Client: The target is an HTH arsR-type domain-containing protein.

Target sequence: MVQFVHPARQDITLAGVLAALADPARLMIVKSLIGQKDCMSCTAAAPCPDMAKSTLSNHFRVLREAGLIHTTKQGVEHRNAVRVADINARFPGLLKTILKHADE

Starting nanobody sequence: QVQLVESGGGMVQPGGSLRLSCAASGFNSDDYRESWVRRAPGKGPEWVSTIIPFLGTTYYADSVKGRFTISRDNAKNTLYLQMNSLKPEDTALYYCARSPPGTGRILDFDHWGQGTQVTVSS

The predicted pose of the binder on its target:
Amino acid sequence: MVQFVHPARQDITLAGVLAALADPARLMIVKSLIGQKDCMSCTAAAPCPDMAKSTLSNHFRVLREAGLIHTTKQGVEHRNAVRVADINARFPGLLKTILKHADE
Amino acid sequence: QVQLVESGGGMVQPGGSLRLSCAASGFNSDDYRESWVRRAPGKGPEWVSTIIPFLGTTYYADSVKGRFTISRDNAKNTLYLQMNSLKPEDTALYYCARSPPGTGRILDFDHWGQGTQVTVSS
Repeated sequence: MVQFVHPARQDITLAGVLAALADPARLMIVKSLIGQKDCMSCTAAAPCPDMAKSTLSNHFRVLREAGLIHTTKQGVEHRNAVRVADINARFPGLLKTILKHADE
Repeated sequence: QVQLVESGGGMVQPGGSLRLSCAASGFNSDDYRESWVRRAPGKGPEWVSTIIPFLGTTYYADSVKGRFTISRDNAKNTLYLQMNSLKPEDTALYYCARSPPGTGRILDFDHWGQGTQVTVSS
């Protein structure tokens, strides 16, 4: 069951995305989520540890409400994935270009 | 309709090489992570390698690091696993799989291929 409300692809706005990524911490969170290695050793049935910590919950909410991440609850854990397909469909090339410069 | 079809498996002697292919269709690979997972006889699935085409980033299990190389040909929409210096321990059914990028578990793969058998023996 999805516990969170996420904007539909067509409701994601450029201004919302840019505002959410204007914070250096949120910019690095998105880059980390995209580049994060899952589990070092996994099975088809076994969970991998979530590498993101719950202390980032406010940043995750801002990213979620802008449409940059999708959050689902699995048991007691929250899983976050970057909505790369949706952002690429709305703004081709934008996210990749922003993240290319995220360390500057 | 998302499809992942593995090929290139076979029998090879220890120290030999094979290249596995995974033909992908029905999605843009730049939007996803793509992985190789293997299942050895009598064992559960073991993650082997992941590529994140969006960032150009690759990851490997310690057991294959330095011997295996994951890559993509975007024009052919095909994922590859070049396997060198093969050992009997590499004998397994090899699957390709995809997942959305983000935190989580390799079990969040939303599509799997049928697998291709690799057998390393003298």

Consultant: All the structures and binding effects we discuss come from computation rather than measurement.

Client: Numbering each chain sequentially, would D31F+I106A bind the target more weakly than the start, our reference, or more strongly?

Consultant: More weakly, by prediction. The binder's Asp31, in CDR1, rests on target Ala85 and hydrogen-bonds to Asn88, while its CDR3 Ile106 lies against target Asp38. Phenylalanine has no polar group and alanine has little reach, so either could hurt, but the variant has no reliable pose to inspect.

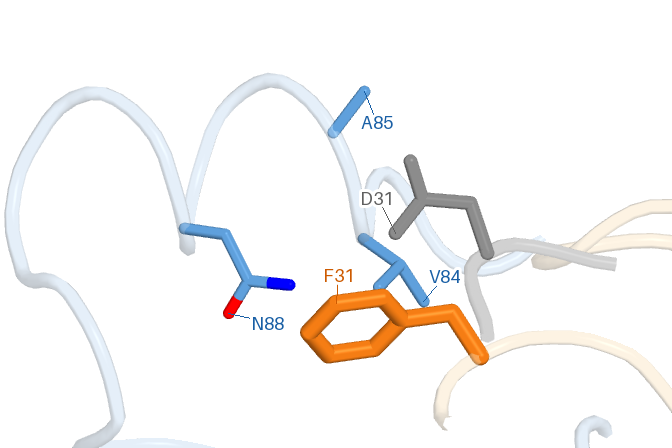
D31F beside target Val84, Ala85 and Asn88, with the old side chain gray, the new one orange and target residues blue. Dashes in these pictures mark polar contacts in a single prediction; the discussion ignores those that don't recur across predictions.

Client: Can you tell me whether G102W loses or gains affinity?

Consultant: It loses predicted affinity. Binder Gly102, in CDR3, makes a backbone-to-backbone hydrogen bond with target Leu33. A bulky indole may prevent so close an approach, though the variant cannot be placed with confidence.

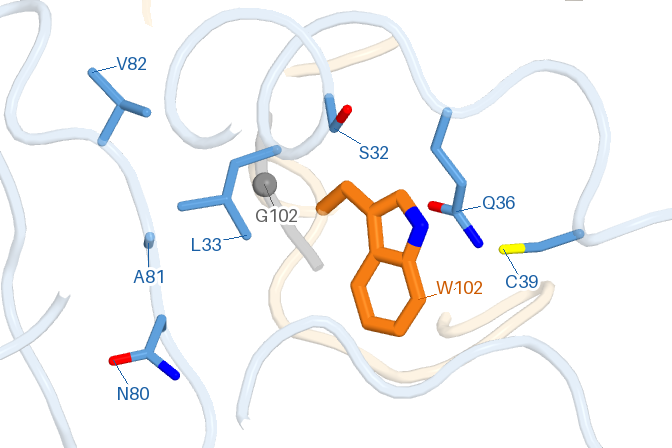
G102W near target Leu33, Ala81 and Val82.

Client: Does D31Y+I106G represent an improvement in binding?

Consultant: No, a predicted regression. A large ring replaces the small carboxylate beside target Asn88, and glycine removes the side chain that meets target Asp38. This resembles the first trial, again with an uncertain pose and no way to separate the mutations.

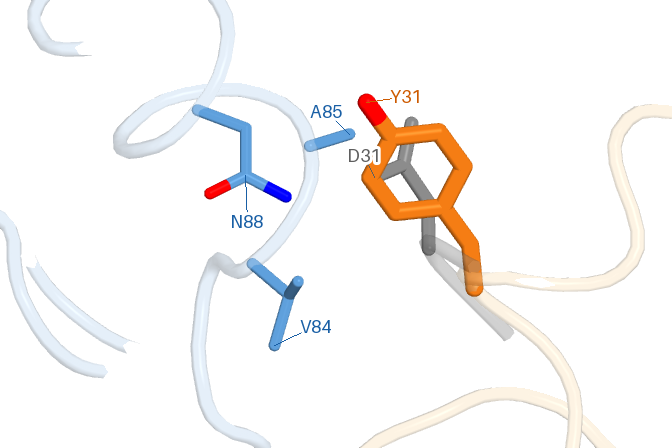
D31Y beside target Val84, Ala85 and Asn88.

Client: Following F54W+R105F, how does the binder compare with the reference?

Consultant: It is predicted to bind worse. CDR2's Phe54 sits on a largely nonpolar patch of target Ile34, Val84, Leu95 and Lys96, and CDR3's Arg105 lies against target Arg79. Tryptophan may be too large for the patch, or the arginine contact may be missed. No dependable pose decides between them.

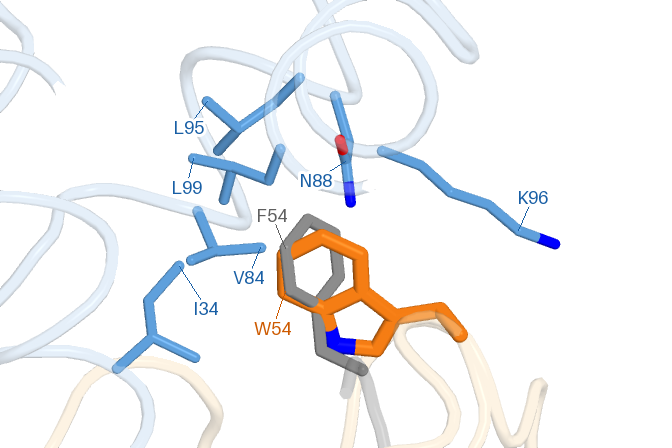
F54W among target Ile34, Val84, Leu95 and Lys96.

Client: Would D30N+P101R bind more weakly or more strongly?

Consultant: More weakly, the prediction says. Asparagine lacks the charge for the salt bridge from binder Asp30 to target Lys96. Arginine puts a long, charged chain where binder Pro101 meets the nonpolar target Val84. Both are plausible costs, although the new contacts are unresolved.

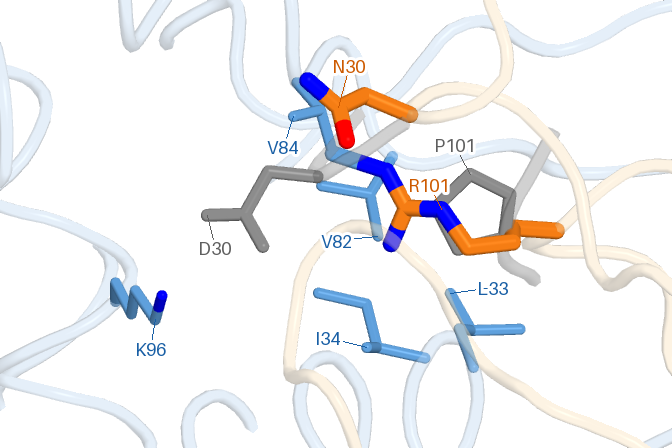
D30N+P101R with target Ile34, Val84 and Lys96.

Client: Does R33Y+I52M lose or gain affinity?

Consultant: It loses computed affinity. Binder Arg33, in CDR1, hydrogen-bonds to the backbone of target Gln36 and pairs with Asp38, while binder Ile52, in CDR2, covers target Ile34 and Gly35. Tyrosine gives up the charge, and methionine trades a branched shape for a flexible one. No convincing pose emerges, and neither mutation can be blamed alone.

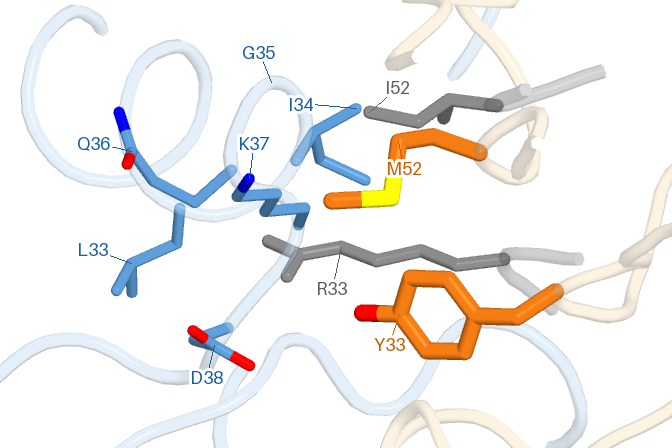
R33Y+I52M near target Ile34, Gly35, Gln36 and Asp38.

Client: Is R105E an improvement?

Consultant: No, a regression in predicted binding. Binder Arg105 sits close to another positive charge, target Arg79, so glutamate looks attractive on paper. The two arginines also pack together, which may matter, but the variant's pose is uncertain and charge alone does not explain the result.

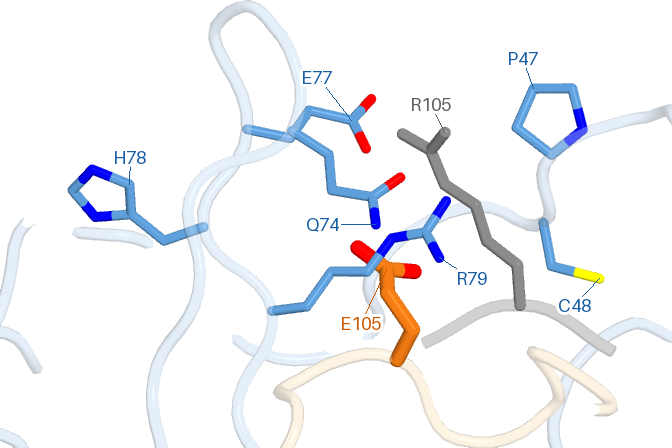
R105E laid onto the earlier design's pose, near target Gln74, Glu77 and Arg79.

Client: After G104M, how does binding compare?

Consultant: It is predicted to be comparable, so the start remains the reference. Binder Gly104, in CDR3, only grazes target Asp38, and methionine only grazes target Asn80. Binder Phe54 adds a contact with target Leu99, but the new side chain itself seems to find little to hold.

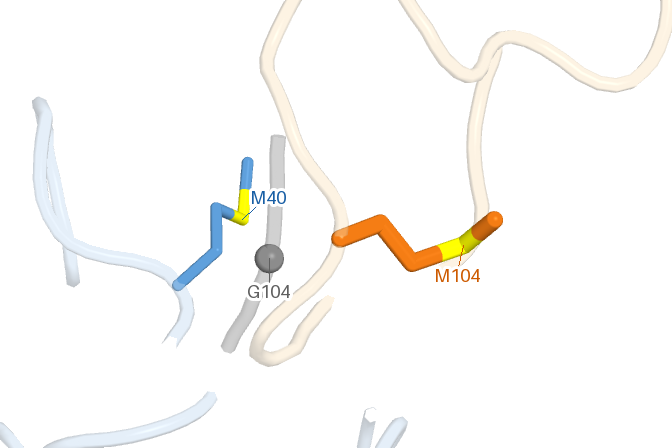
G104M with target Met40.

Client: Would F54L+D108E bind more weakly or more strongly?

Consultant: Far more strongly, by prediction, and it becomes the reference. Binder Leu54 keeps phenylalanine's contacts with target Ile34, Val84, Leu95 and Lys96, and its neighbour Leu55 now reaches target Leu99. Binder Asp108, in CDR3, has a salt bridge with target Arg79, whereas Glu108 has no lasting partner. Leucine may fit the patch better than a rigid ring, but this trial does not isolate it.

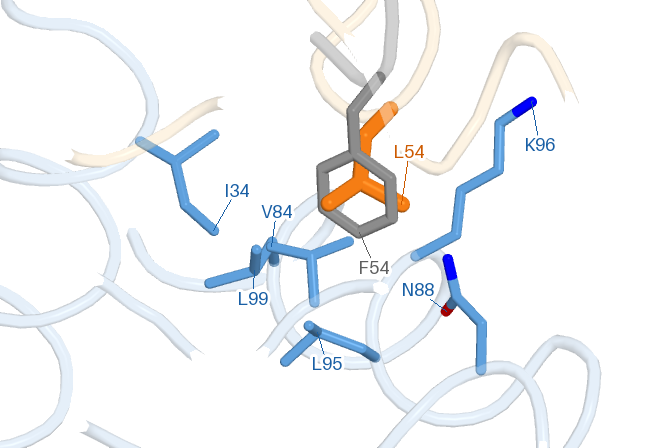
F54L among target Ile34, Val84, Leu95, Lys96 and Leu99.

Client: Does D31K+L54I lose or gain affinity against this new reference?

Consultant: It loses a great deal of predicted affinity. Lysine lengthens the side chain and reverses the charge beside target Ala85 and Asn88. Isoleucine branches nearer the backbone than leucine, which could spoil the fit on target Ile34 and Val84. Without a trustworthy pose, both explanations are tentative.

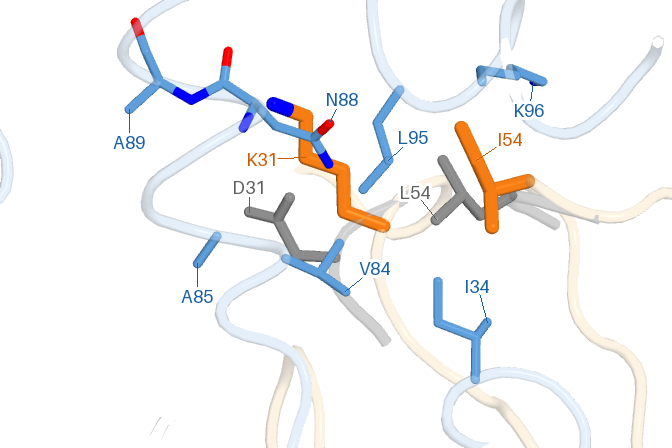
D31K+L54I laid onto the earlier design's pose, with target Ile34, Val84, Ala85 and Asn88.

Client: Does P53Y+T103L improve binding?

Consultant: No, it is a large predicted regression. Binder Pro53 just brushes target Lys96, as binder Thr103 does target Cys39 and Ala81. Such faint contacts do not explain the loss, and the variant has no clear placement. Removing proline's constraint or adding bulk might reshape CDR2 or CDR3.

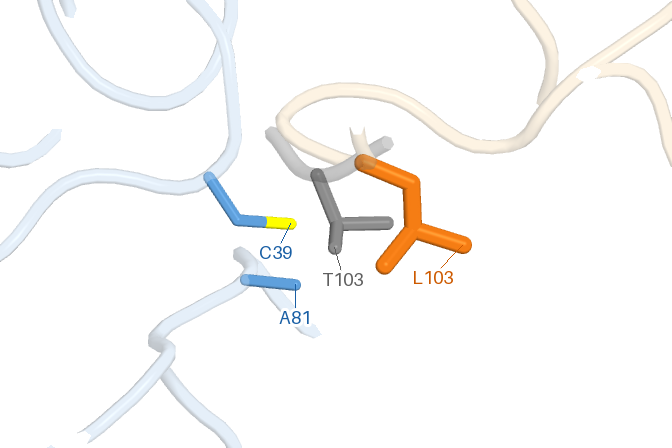
T103L near target Cys39 and Ala81.

Client: Following L54F+R105S, how does the binder compare?

Consultant: It is expected to bind far worse. The binder's restored Phe54 touches the same target residues as leucine. Its Ser105 gives up arginine's packing on target Arg79 and merely skims Cys39, Cys42 and Arg79. Either a poorer fit of the ring or that lost packing could contribute.

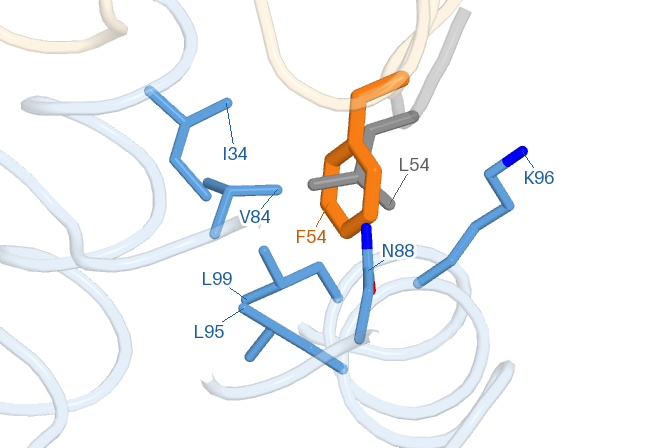
L54F among target Ile34, Val84, Leu95 and Lys96.

Client: Would L55Y+G102Y bind more weakly or more strongly?

Consultant: Far more weakly, as modelled. Binder Leu55, in CDR2, rests on target Ile34 and Leu99, and binder Gly102 hydrogen-bonds to the backbone of target Leu33. Tyrosine could crowd either site, echoing G102W, though the pose is unresolved.

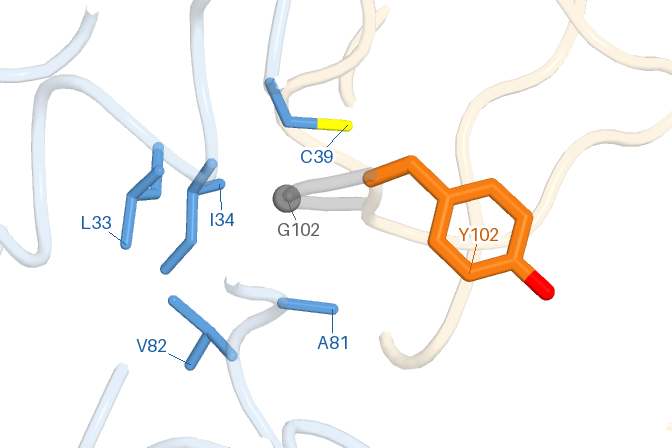
G102Y laid onto the earlier design's pose, near target Leu33, Ala81 and Val82.

Client: Does D31E+T103S lose or gain affinity relative to the reference?

Consultant: It loses predicted affinity. Binder Glu31 lies on target Val84 and Ala85 but lacks aspartate's hydrogen bond to Asn88. Binder Ser103 gains a backbone hydrogen bond to target Arg79, while binder Leu54 loses target Leu95. Charge is unchanged, so side-chain size may matter at position 31, although serine could share the blame.

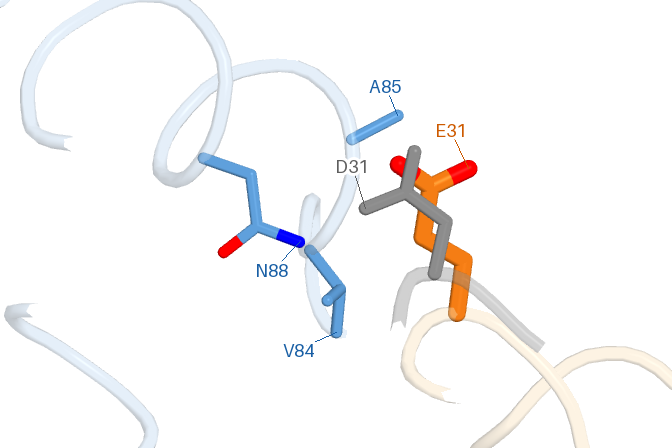
D31E beside target Val84, Ala85 and Asn88.

Client: Does R33Y+P101V represent an improvement?

Consultant: Yes, a predicted improvement, and both mutations join the reference. Binder Tyr33 trades arginine's hydrogen bond to the backbone of target Gln36 for one to the backbone of Ile34, and also leans on Ile34. Binder Val101 keeps proline's contacts with target Ile34 and Val84. Binder Gly102 switches its backbone bond from target Leu33 to Val82, and binder Ile106 reaches target Gln36, while the binder's Ile52 and Leu54 lose target Gly35 and Leu95 respectively. Neither mutation earns sole credit.

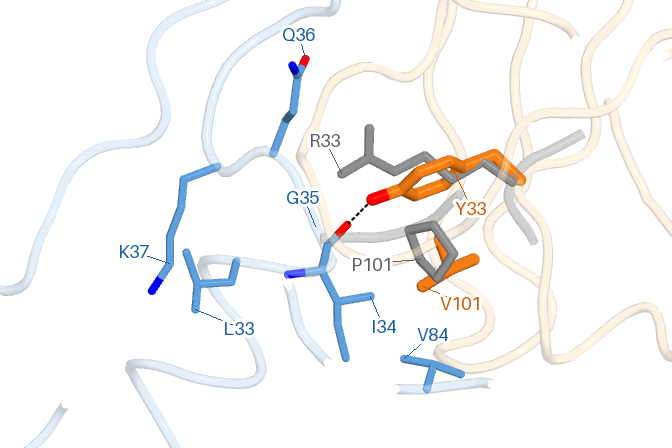
R33Y+P101V with target Ile34, Gln36 and Val84.

Client: Following L54W, how does the binder compare?

Consultant: It is predicted to bind far worse. Binder Leu54 nestles among target Ile34, Val84, Lys96 and Leu99. Tryptophan yields no reliable pose, suggesting that the indole is too large there.

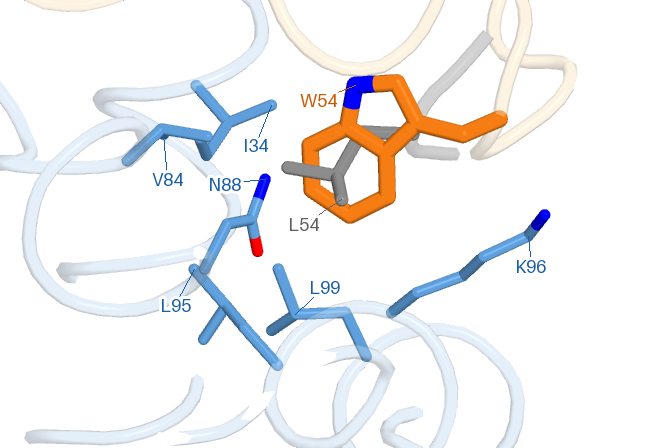
L54W among target Ile34, Val84, Lys96 and Leu99.

Client: Would E108D bind more weakly or more strongly?

Consultant: Probably neither; the predictions are roughly equal, and binder Glu108 stays. Neither acid holds a steady target contact, though other CDR3 contacts shuffle. This hints that leucine drives the earlier F54L+D108E gain.

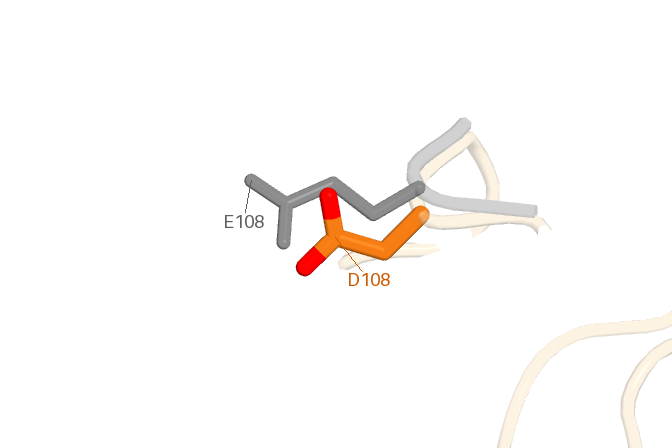
E108D, with no target residue close enough to draw.

Client: Does G102D lose or gain affinity?

Consultant: It gains predicted affinity and becomes the reference. In place of glycine's backbone bond to target Val82, binder Asp102 lies against target Arg83 and hydrogen-bonds to the backbone of Val84 and Ala85. A short carboxylate suits backbone NH groups, which may explain why it helps where tryptophan does not. The binder's Tyr33 and Ile52 also pick up target Gln36 and Gly35 respectively.

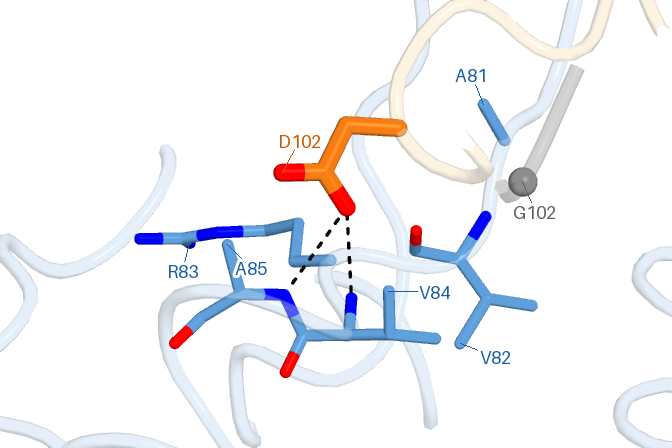
G102D with the old binder laid onto the new pose, near target Arg83, Val84 and Ala85.

Client: Is D31W+I106T an improvement?

Consultant: No, a large predicted regression. The pose shifts, and binder Trp31 spreads over target Val84, Asn88, Leu95, Lys96 and Leu99 without aspartate's hydrogen bond. Binder Leu54 loses target Ile34 and Val84, perhaps displaced by the indole. Binder Thr106 lacks isoleucine's packing on target Gln36 and Met40, which may also cost.

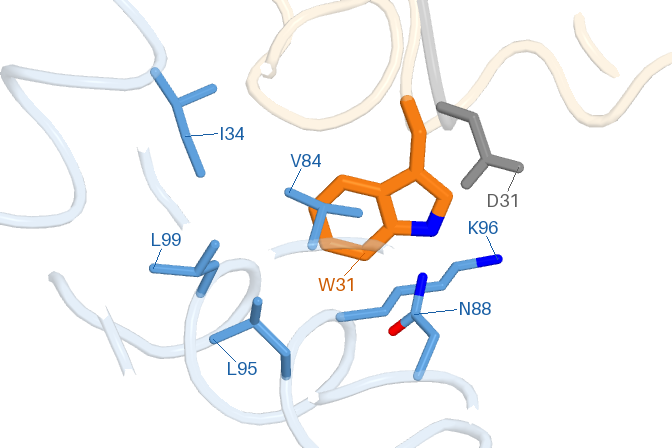
D31W with the old binder laid onto the new pose, near target Val84, Asn88 and Leu95.

Client: Which design is best overall?

Consultant: The one carrying R33Y+F54L+P101V+G102D+D108E, predicted to bind far better than the start.

Its sequence: QVQLVESGGGMVQPGGSLRLSCAASGFNSDDYYESWVRRAPGKGPEWVSTIIPLLGTTYYADSVKGRFTISRDNAKNTLYLQMNSLKPEDTALYYCARSPVDTGRILEFDHWGQGTQVTVSS

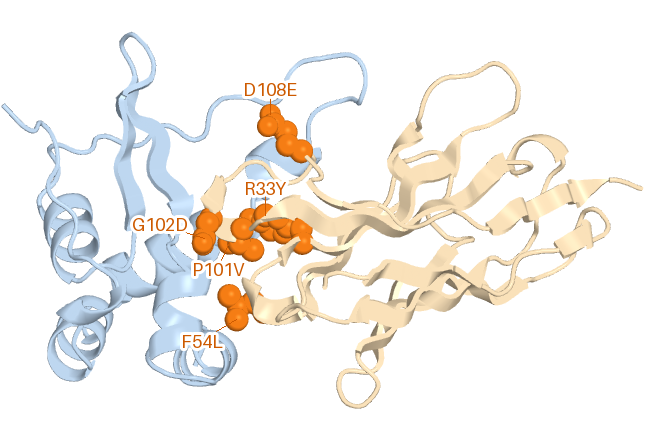
The final complex, with the target pale blue, the binder pale orange and side chains that differ from the start as orange spheres.

Client: What does this target want from a binder?

Consultant: The predictions favor aliphatic side chains on the target's patch around Ile34, Val84, Leu95 and Leu99: above all binder Leu54, flanked by Ile52, Leu55 and Val101. Around them, they favor binder Asp30 facing target Lys96, binder Asp31 facing target Asn88, and the binder's Tyr33, Tyr59 and Asp102 hydrogen-bonding to target backbone. They disfavor large aromatics at binder positions 54 and 102, and charge reversal at 105. Every replacement of binder Asp31 or Ile106 also fares worse, though none is tested alone.